# Interface mutations in a minibinder against a DUF721 domain-containing protein

The site on this DUF721 domain-containing protein, from the Cyanobacteriota/Melainabacteria group, poses a mixed chemical problem. A helical stretch rich in aliphatic residues and glycine lies beside strands where charged and nonpolar side chains mingle, and a 94-residue minibinder must complement both surfaces. All complexes described here are modelled, and all binding outcomes are predicted rather than measured.

Target sequence: MAEKLGNILDGLNYGIGQTIKVCEQLNLWAGINDDRVKKNTEAVSIRKKVLIVLTSSSAWAQELTFLKVELIKKFNALARCEAIVDIKFSPKLVGDRHA

Starting binder sequence: SPADSGIPTPAQRREIKRLFAEIAKHPRRAFRVLRSFGFTAQQARDFLLLIRYALAARSKSEFDELLDNFLANAPGVTPREFLRLLRRIRRRIQ

Here is the predicted structure of the unmutated complex.
Amino acid sequence: MAEKLGNILDGLNYGIGQTIKVCEQLNLWAGINDDRVKKNTEAVSIRKKVLIVLTSSSAWAQELTFLKVELIKKFNALARCEAIVDIKFSPKLVGDRHA
Amino acid sequence: SPADSGIPTPAQRREIKRLFAEIAKHPRRAFRVLRSFGFTAQQARDFLLLIRYALAARSKSEFDELLDNFLANAPGVTPREFLRLLRRIRRRIQ
């Protein structure tokens, strides 16, 4: 019983640390983009060095995909390492953006 | 089952968000409860920071991705076990 709780706490602590690291890296997306891009995008995760960015429209996803190589270079320059190797831009589903 | 995959169901996500909001209302008591469960002071602060990050999400999809990333990196912890822990925290802070 105590051993099972200890294992659960260890798993939780590892997950918390990894998630905080990802949250800090996701904030770098805002640092490389102007306000118009920031208002229309949402960096939501990094999985296997792929930055996942949701866009407000398919047009935004298409435009930013065209700029992908430049955006990766800017992101990694700010991170001071090869934090990502790719960016996946996906339009949000209807209903995901409610205030 | 979906719970065994480490992927929380929509109902579990909604309850987790609700419990996060309740716990965040009492940060000093939540800290004390986390310490009593065996978290170090730094671990308790980090857990409360995670809750604040999740509650600051601008959309359901941002919240869900943060939660999925957390649980995917919490080896040996299922969504049901996480919910049981959150419910125990809420009970102790009320």

Each variant places one mutation in the current lead, the best binder so far, and is compared with it.

## The target's helical face and neighbouring strand

P75H replaces a binder loop proline that rests against target G11. Predicted binding is much weaker, and the variant cannot be placed reliably on the target. The proline may hold the loop in a shape that fits the helix.

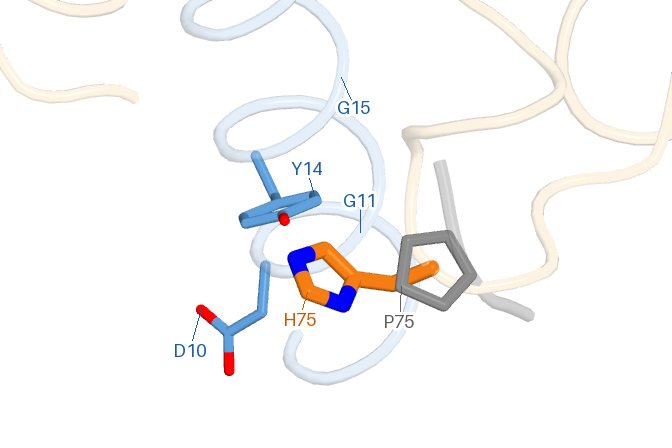
P75H laid onto the starting pose, with the old side chain gray, the new one orange and target D10, G11, Y14 and G15 blue. Each close-up shows one of several predicted models, with close polar atoms joined by dashes; some don't hold up in repeat predictions, and the text doesn't count them.

E65F removes a glutamate in binder helix 4 that forms a salt bridge with target R47. Predicted affinity increases greatly, and this variant becomes the current lead. The ring contacts target V22, L26, S45 and R47, and binder Y53 gains a hydrogen bond to target E24. Covering nonpolar surface between helix and strand probably outweighs the lost charge pair.

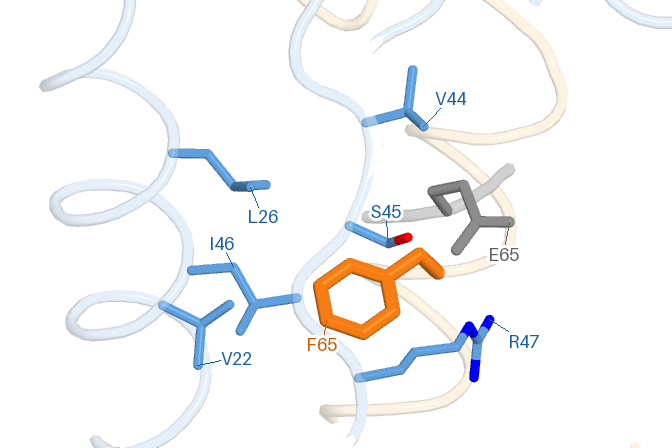
E65F beside target V22, L26, S45 and R47.

F65L puts an aliphatic side chain in place of the ring that spans those target residues. Predicted affinity is lower. Leucine contacts only target V44, suggesting that hydrophobicity without the ring's reach is insufficient.

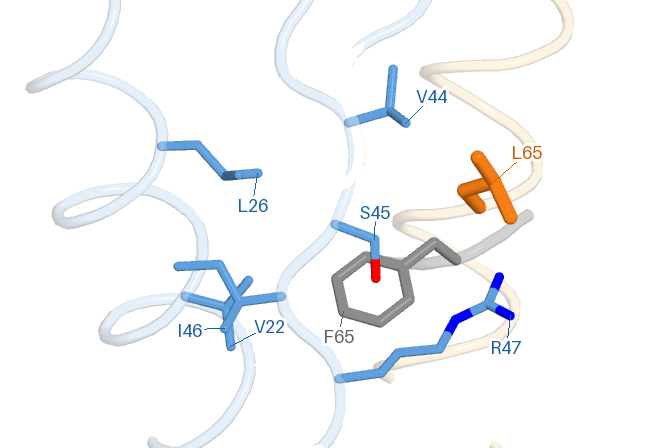
F65L with target V22, L26, V44 and R47.

A74L enlarges a binder loop alanine that only grazes target G11, L12 and G15. The mutation is predicted to be strongly deleterious, and no dependable binding geometry emerges. The target glycines probably let the loop approach so closely that leucine has no room.

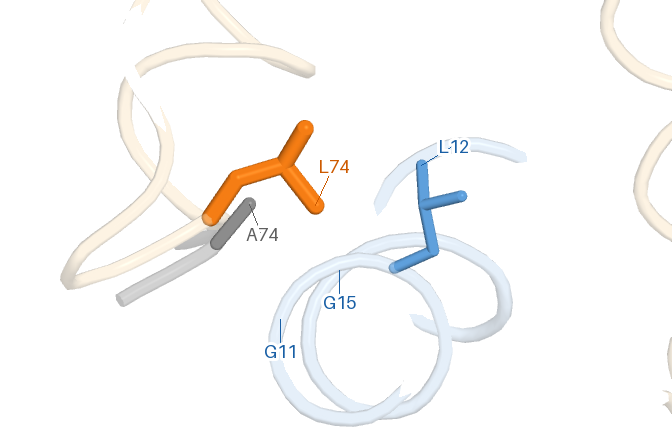
A74L opposite target G11, L12 and G15.

F65S substitutes a small polar residue for the ring against target V22, L26, S45 and R47. Predicted binding is weaker. Serine scarcely reaches target V44, S45 and R47, and presumably leaves the nonpolar patch uncovered.

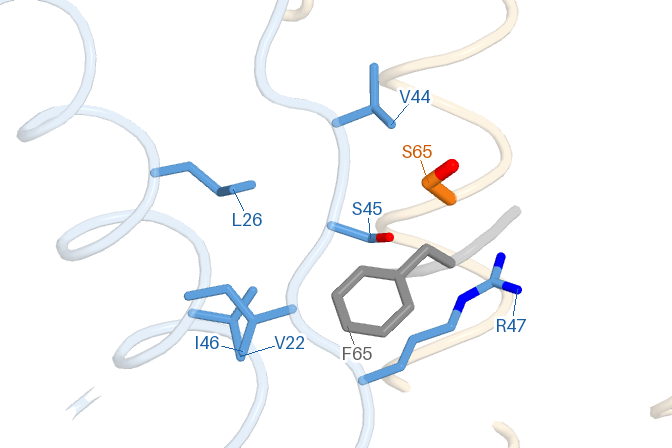
F65S near target V22, L26, V44, S45 and R47.

## Along the target's N-terminal helical stretch

E81Y replaces a glutamate in binder helix 5 that pairs with target K4. The mutation is predicted to be neutral and is not retained. Tyrosine lies against target I8, a contact that may offset the loss of the salt bridge and of other contacts with target L5 and N13.

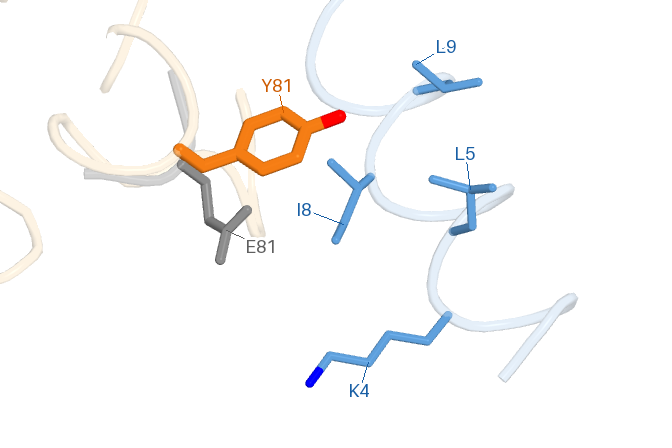
E81Y alongside target K4, L5, I8 and L9.

F70W enlarges a helix 4 ring that sits on target L12, G15 and I16, at a residue whose backbone hydrogen-bonds to target T19. Predicted affinity decreases sharply. Tryptophan keeps these contacts and adds a hydrogen bond to the target L12 backbone, but binder Y53 loses its hold on target E24. The larger ring may displace other parts of the interface.

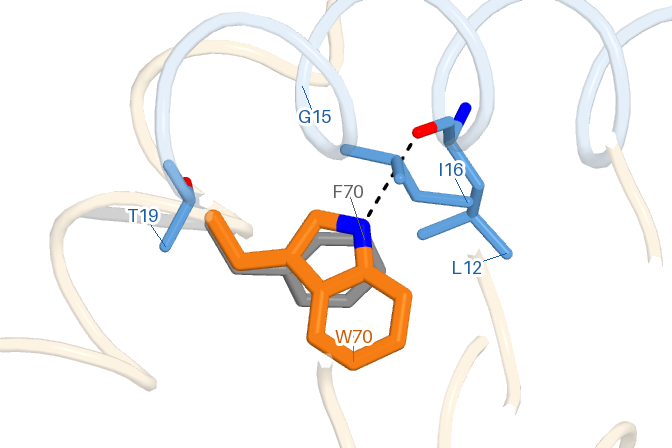
F70W against target L12, G15, I16 and T19.

R84Y removes a helix 5 arginine that lies near the like charge of target K4. Predicted binding is far weaker. Tyrosine only brushes target M1 and I8, while binder F39, L66 and P75 lose contacts elsewhere. Relieving repulsion would be expected to help, so the local contacts do not explain the result.

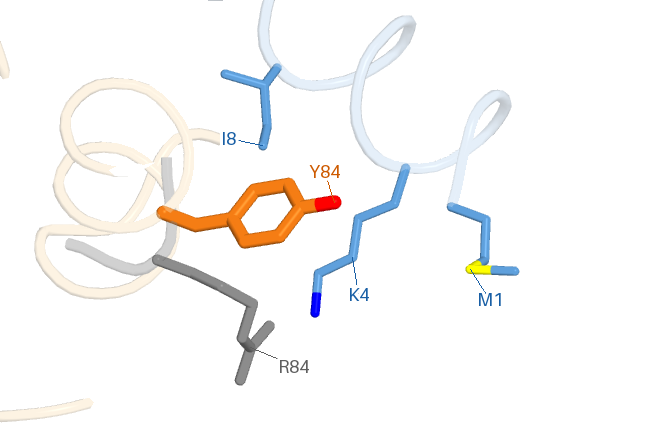
R84Y near target M1, K4 and I8.

L66H changes a helix 4 leucine seated against target T19 and C23. Predicted affinity is much lower. Histidine keeps only the C23 contact, and its flat, polar ring probably fits this surface less well than a branched hydrocarbon.

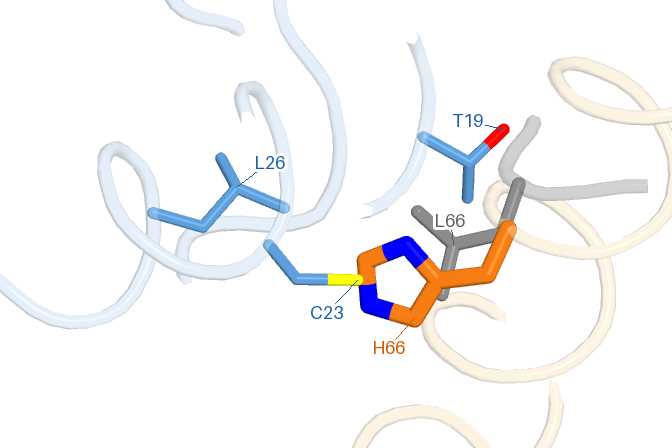
L66H with target T19, C23 and L26.

## The strand surface and the opposite edge of the site

S61E replaces a helix 4 serine that touches target V44 and hydrogen-bonds to target D96. Predicted binding is stronger, and the mutation joins E65F in the current lead. Glutamate gives up that hydrogen bond but contacts both target V44 and L54, while binder R58 gains a hydrogen bond to the target K38 backbone. The benefit may come from the added side-chain carbons more than from the charge.

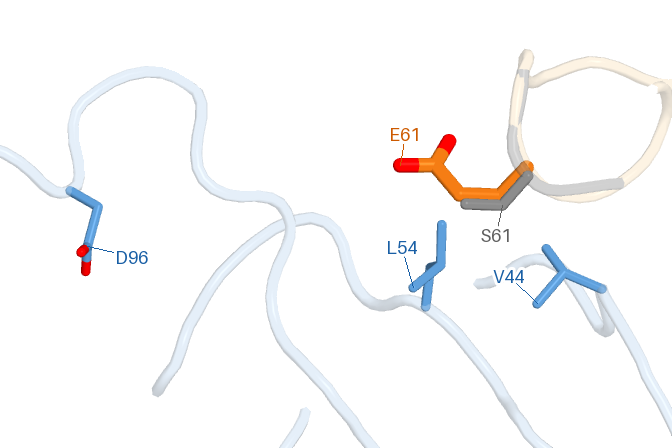
S61E beside target V44, L54 and D96.

F65S, now in the presence of binder E61, again removes the ring from target V22, L26, S45 and R47. Here predicted affinity decreases steeply. Serine makes only marginal contact with target V44 and S45, and binder R58 loses its hydrogen bonds to the backbone of target K38 and T41. The ring may therefore also help seat the neighbouring binder loop.

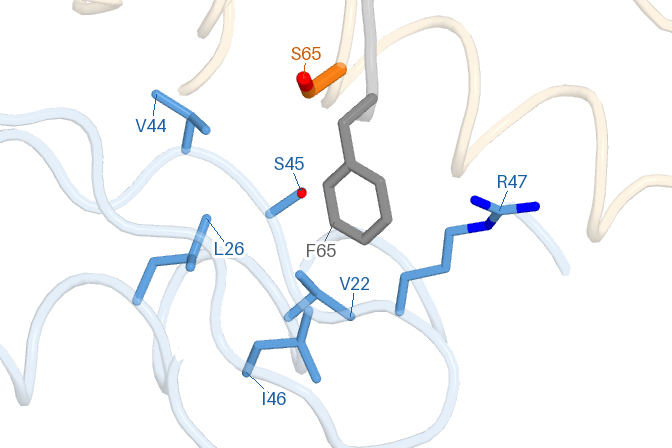
F65S in the E61 background, with target V22, L26, V44 and S45.

L85V shortens a helix 5 leucine in contact with target L12. Predicted affinity is essentially unchanged, and leucine stays. Valine merely skims target I8, which suggests that the original contact contributes little.

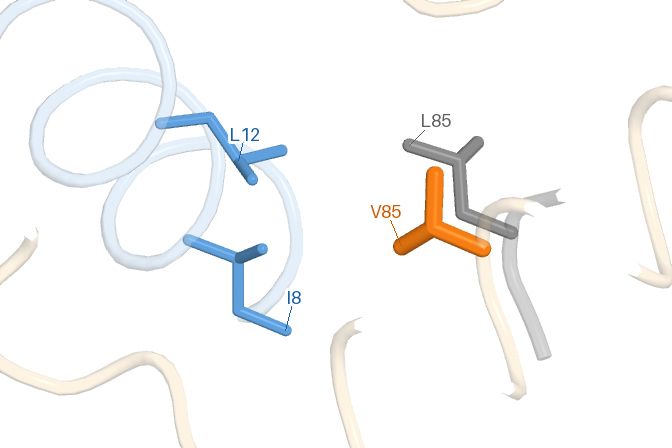
L85V near target I8 and L12.

E61V exchanges the glutamate lying on target V44 and L54 for an uncharged, branched residue. The change is predicted to be neutral, so the current lead keeps E61. Valine touches the same target residues, supporting the inference that packing matters more than charge here.

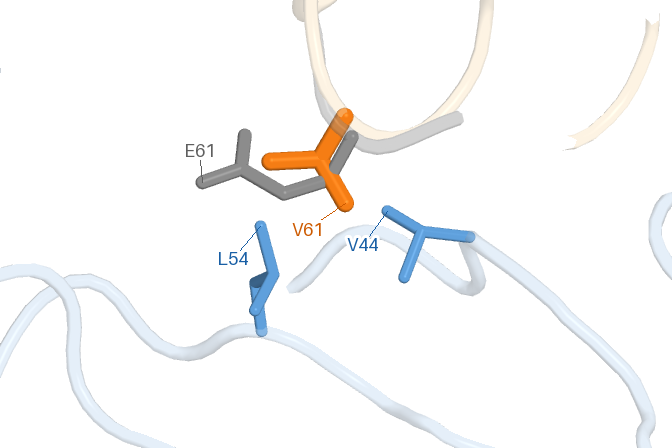
E61V against target V44 and L54.

## Binder helix 4 and its flanking loops

N69Q lengthens by one methylene a binder amide that hydrogen-bonds to target T19. Predicted binding is much weaker. Glutamine bonds to target S45 instead and contacts target V22, which binder F65 no longer touches. The longer side chain appears both to abandon its partner and to intrude on the ring's position.

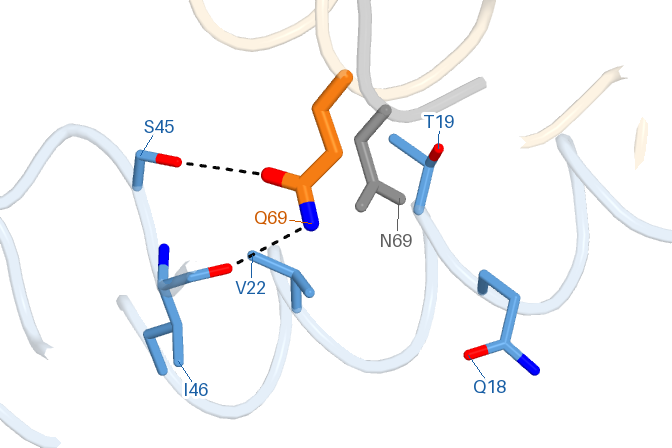
N69Q among target Q18, T19, V22 and S45.

A74N introduces an amide at the loop alanine lying lightly against target G11, L12 and G15. Predicted affinity is far lower, and the modelled arrangement is too uncertain to assign contacts. Because leucine and asparagine fare alike despite their different polarity, size is the likely constraint.

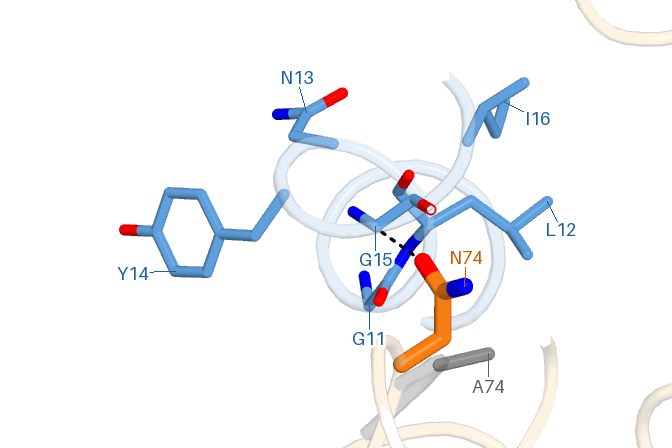
A74N facing the target segment from G11 to I16.

R58L replaces a binder loop arginine that hydrogen-bonds to the backbone of target K38 and T41 and, through its own backbone, to target E42. This is predicted to be highly deleterious. Leucine retains only a faint contact with E42, and binder E61 parts from target V44. A hydrocarbon side chain cannot donate the hydrogen bonds that probably fasten this loop.

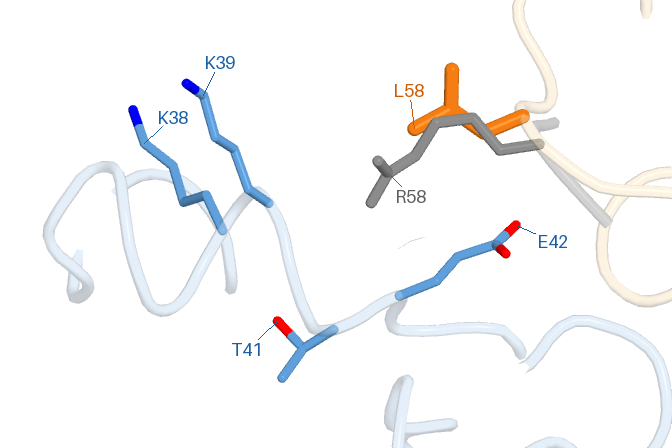
R58L with target K38, K39, T41 and E42.

## The helix–strand junction and the N-terminal rim

E62R reverses the charge of a helix 4 glutamate that touches target V44 and sits near the negatively charged target E42. The mutation is predicted to be beneficial and is carried into the current lead. Arginine lies along target L26, E42 and V44 and hydrogen-bonds to target N27 and the A43 backbone. Binder R58 also gains a bond to the target K39 backbone. Relief of repulsion and a longer reach across the junction probably both contribute.

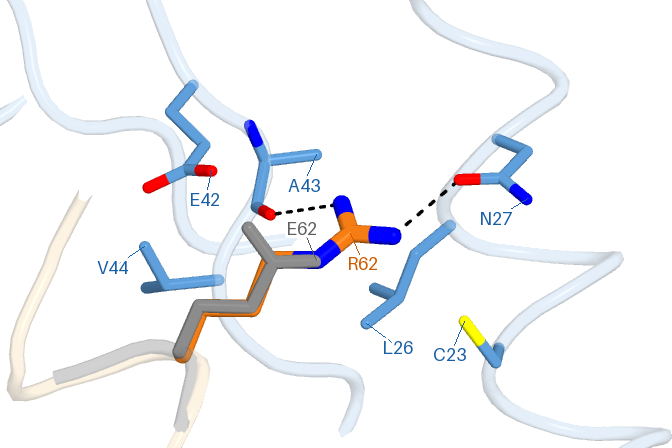
E62R among target L26, N27, E42, A43 and V44.

R62T puts a short, uncharged residue in place of the arginine linking target L26 and N27 with E42, A43 and V44. Predicted affinity decreases greatly. Threonine touches and hydrogen-bonds to target E42 alone, and binder E61 and F65 lose contact with target V44 and L26, respectively. Avoiding a negative charge thus seems to be only part of what arginine provides.

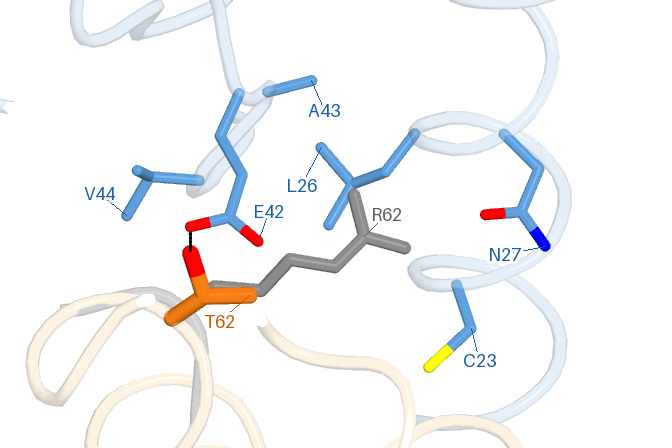
R62T with target L26, N27, E42, A43 and V44.

E81W places a large aromatic residue in helix 5, where the glutamate of the current lead only just reaches target K4 and I8. Predicted binding is about the same, and the mutation is not kept. Tryptophan contacts target I8 and L9, while binder Q43 loses its hydrogen bond to target N13 and binder L85 leaves target L12. As with tyrosine, gains and losses may cancel.

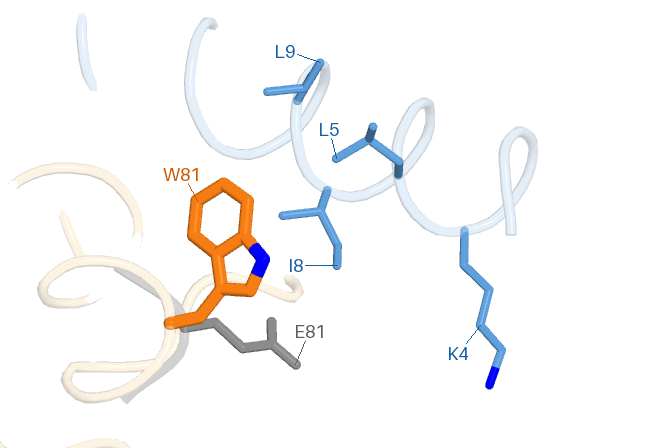
E81W alongside target K4, L5, I8 and L9.

## The interface as a whole

The best design of the series carries S61E, E62R and E65F. Its predicted affinity is far higher than that of the starting binder, and its interface is modelled with confidence.

Final binder sequence: SPADSGIPTPAQRREIKRLFAEIAKHPRRAFRVLRSFGFTAQQARDFLLLIRYALAARSKERFDFLLDNFLANAPGVTPREFLRLLRRIRRRIQ

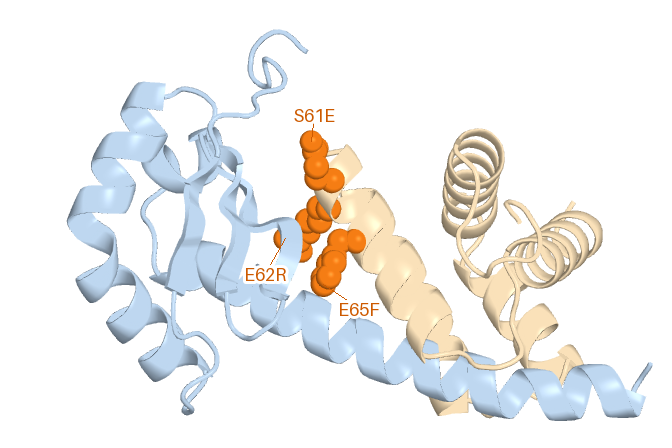
The final complex, with the target pale blue, the binder pale orange and the side chains introduced by S61E, E62R and E65F as orange spheres.

The predictions favor a binder whose helix 4 spans the target's helix and strands. Binder position 65 does best with phenylalanine, covering target V22, L26, S45 and R47. Position 62 favors arginine, which complements target E42 and reaches N27 and the A43 backbone. Position 61 accepts glutamate or valine, either of which meets target V44 and L54, and the adjacent loop favors R58 as a hydrogen-bond donor to the target backbone.

Along the target's helical face, the predictions favor a close fit: binder L66 on target T19 and C23, binder N69 bonded to T19, binder F70 over target L12, G15 and I16, and compact A74 and P75 in the following loop. Added bulk at 69, 70, 74 or 75 and histidine at 66 are best avoided, as are shorter side chains at 58, 62 and 65. Binder positions 81 and 85 tolerate the mutations tried without a predicted gain, whereas nearby position 84 favors arginine over tyrosine.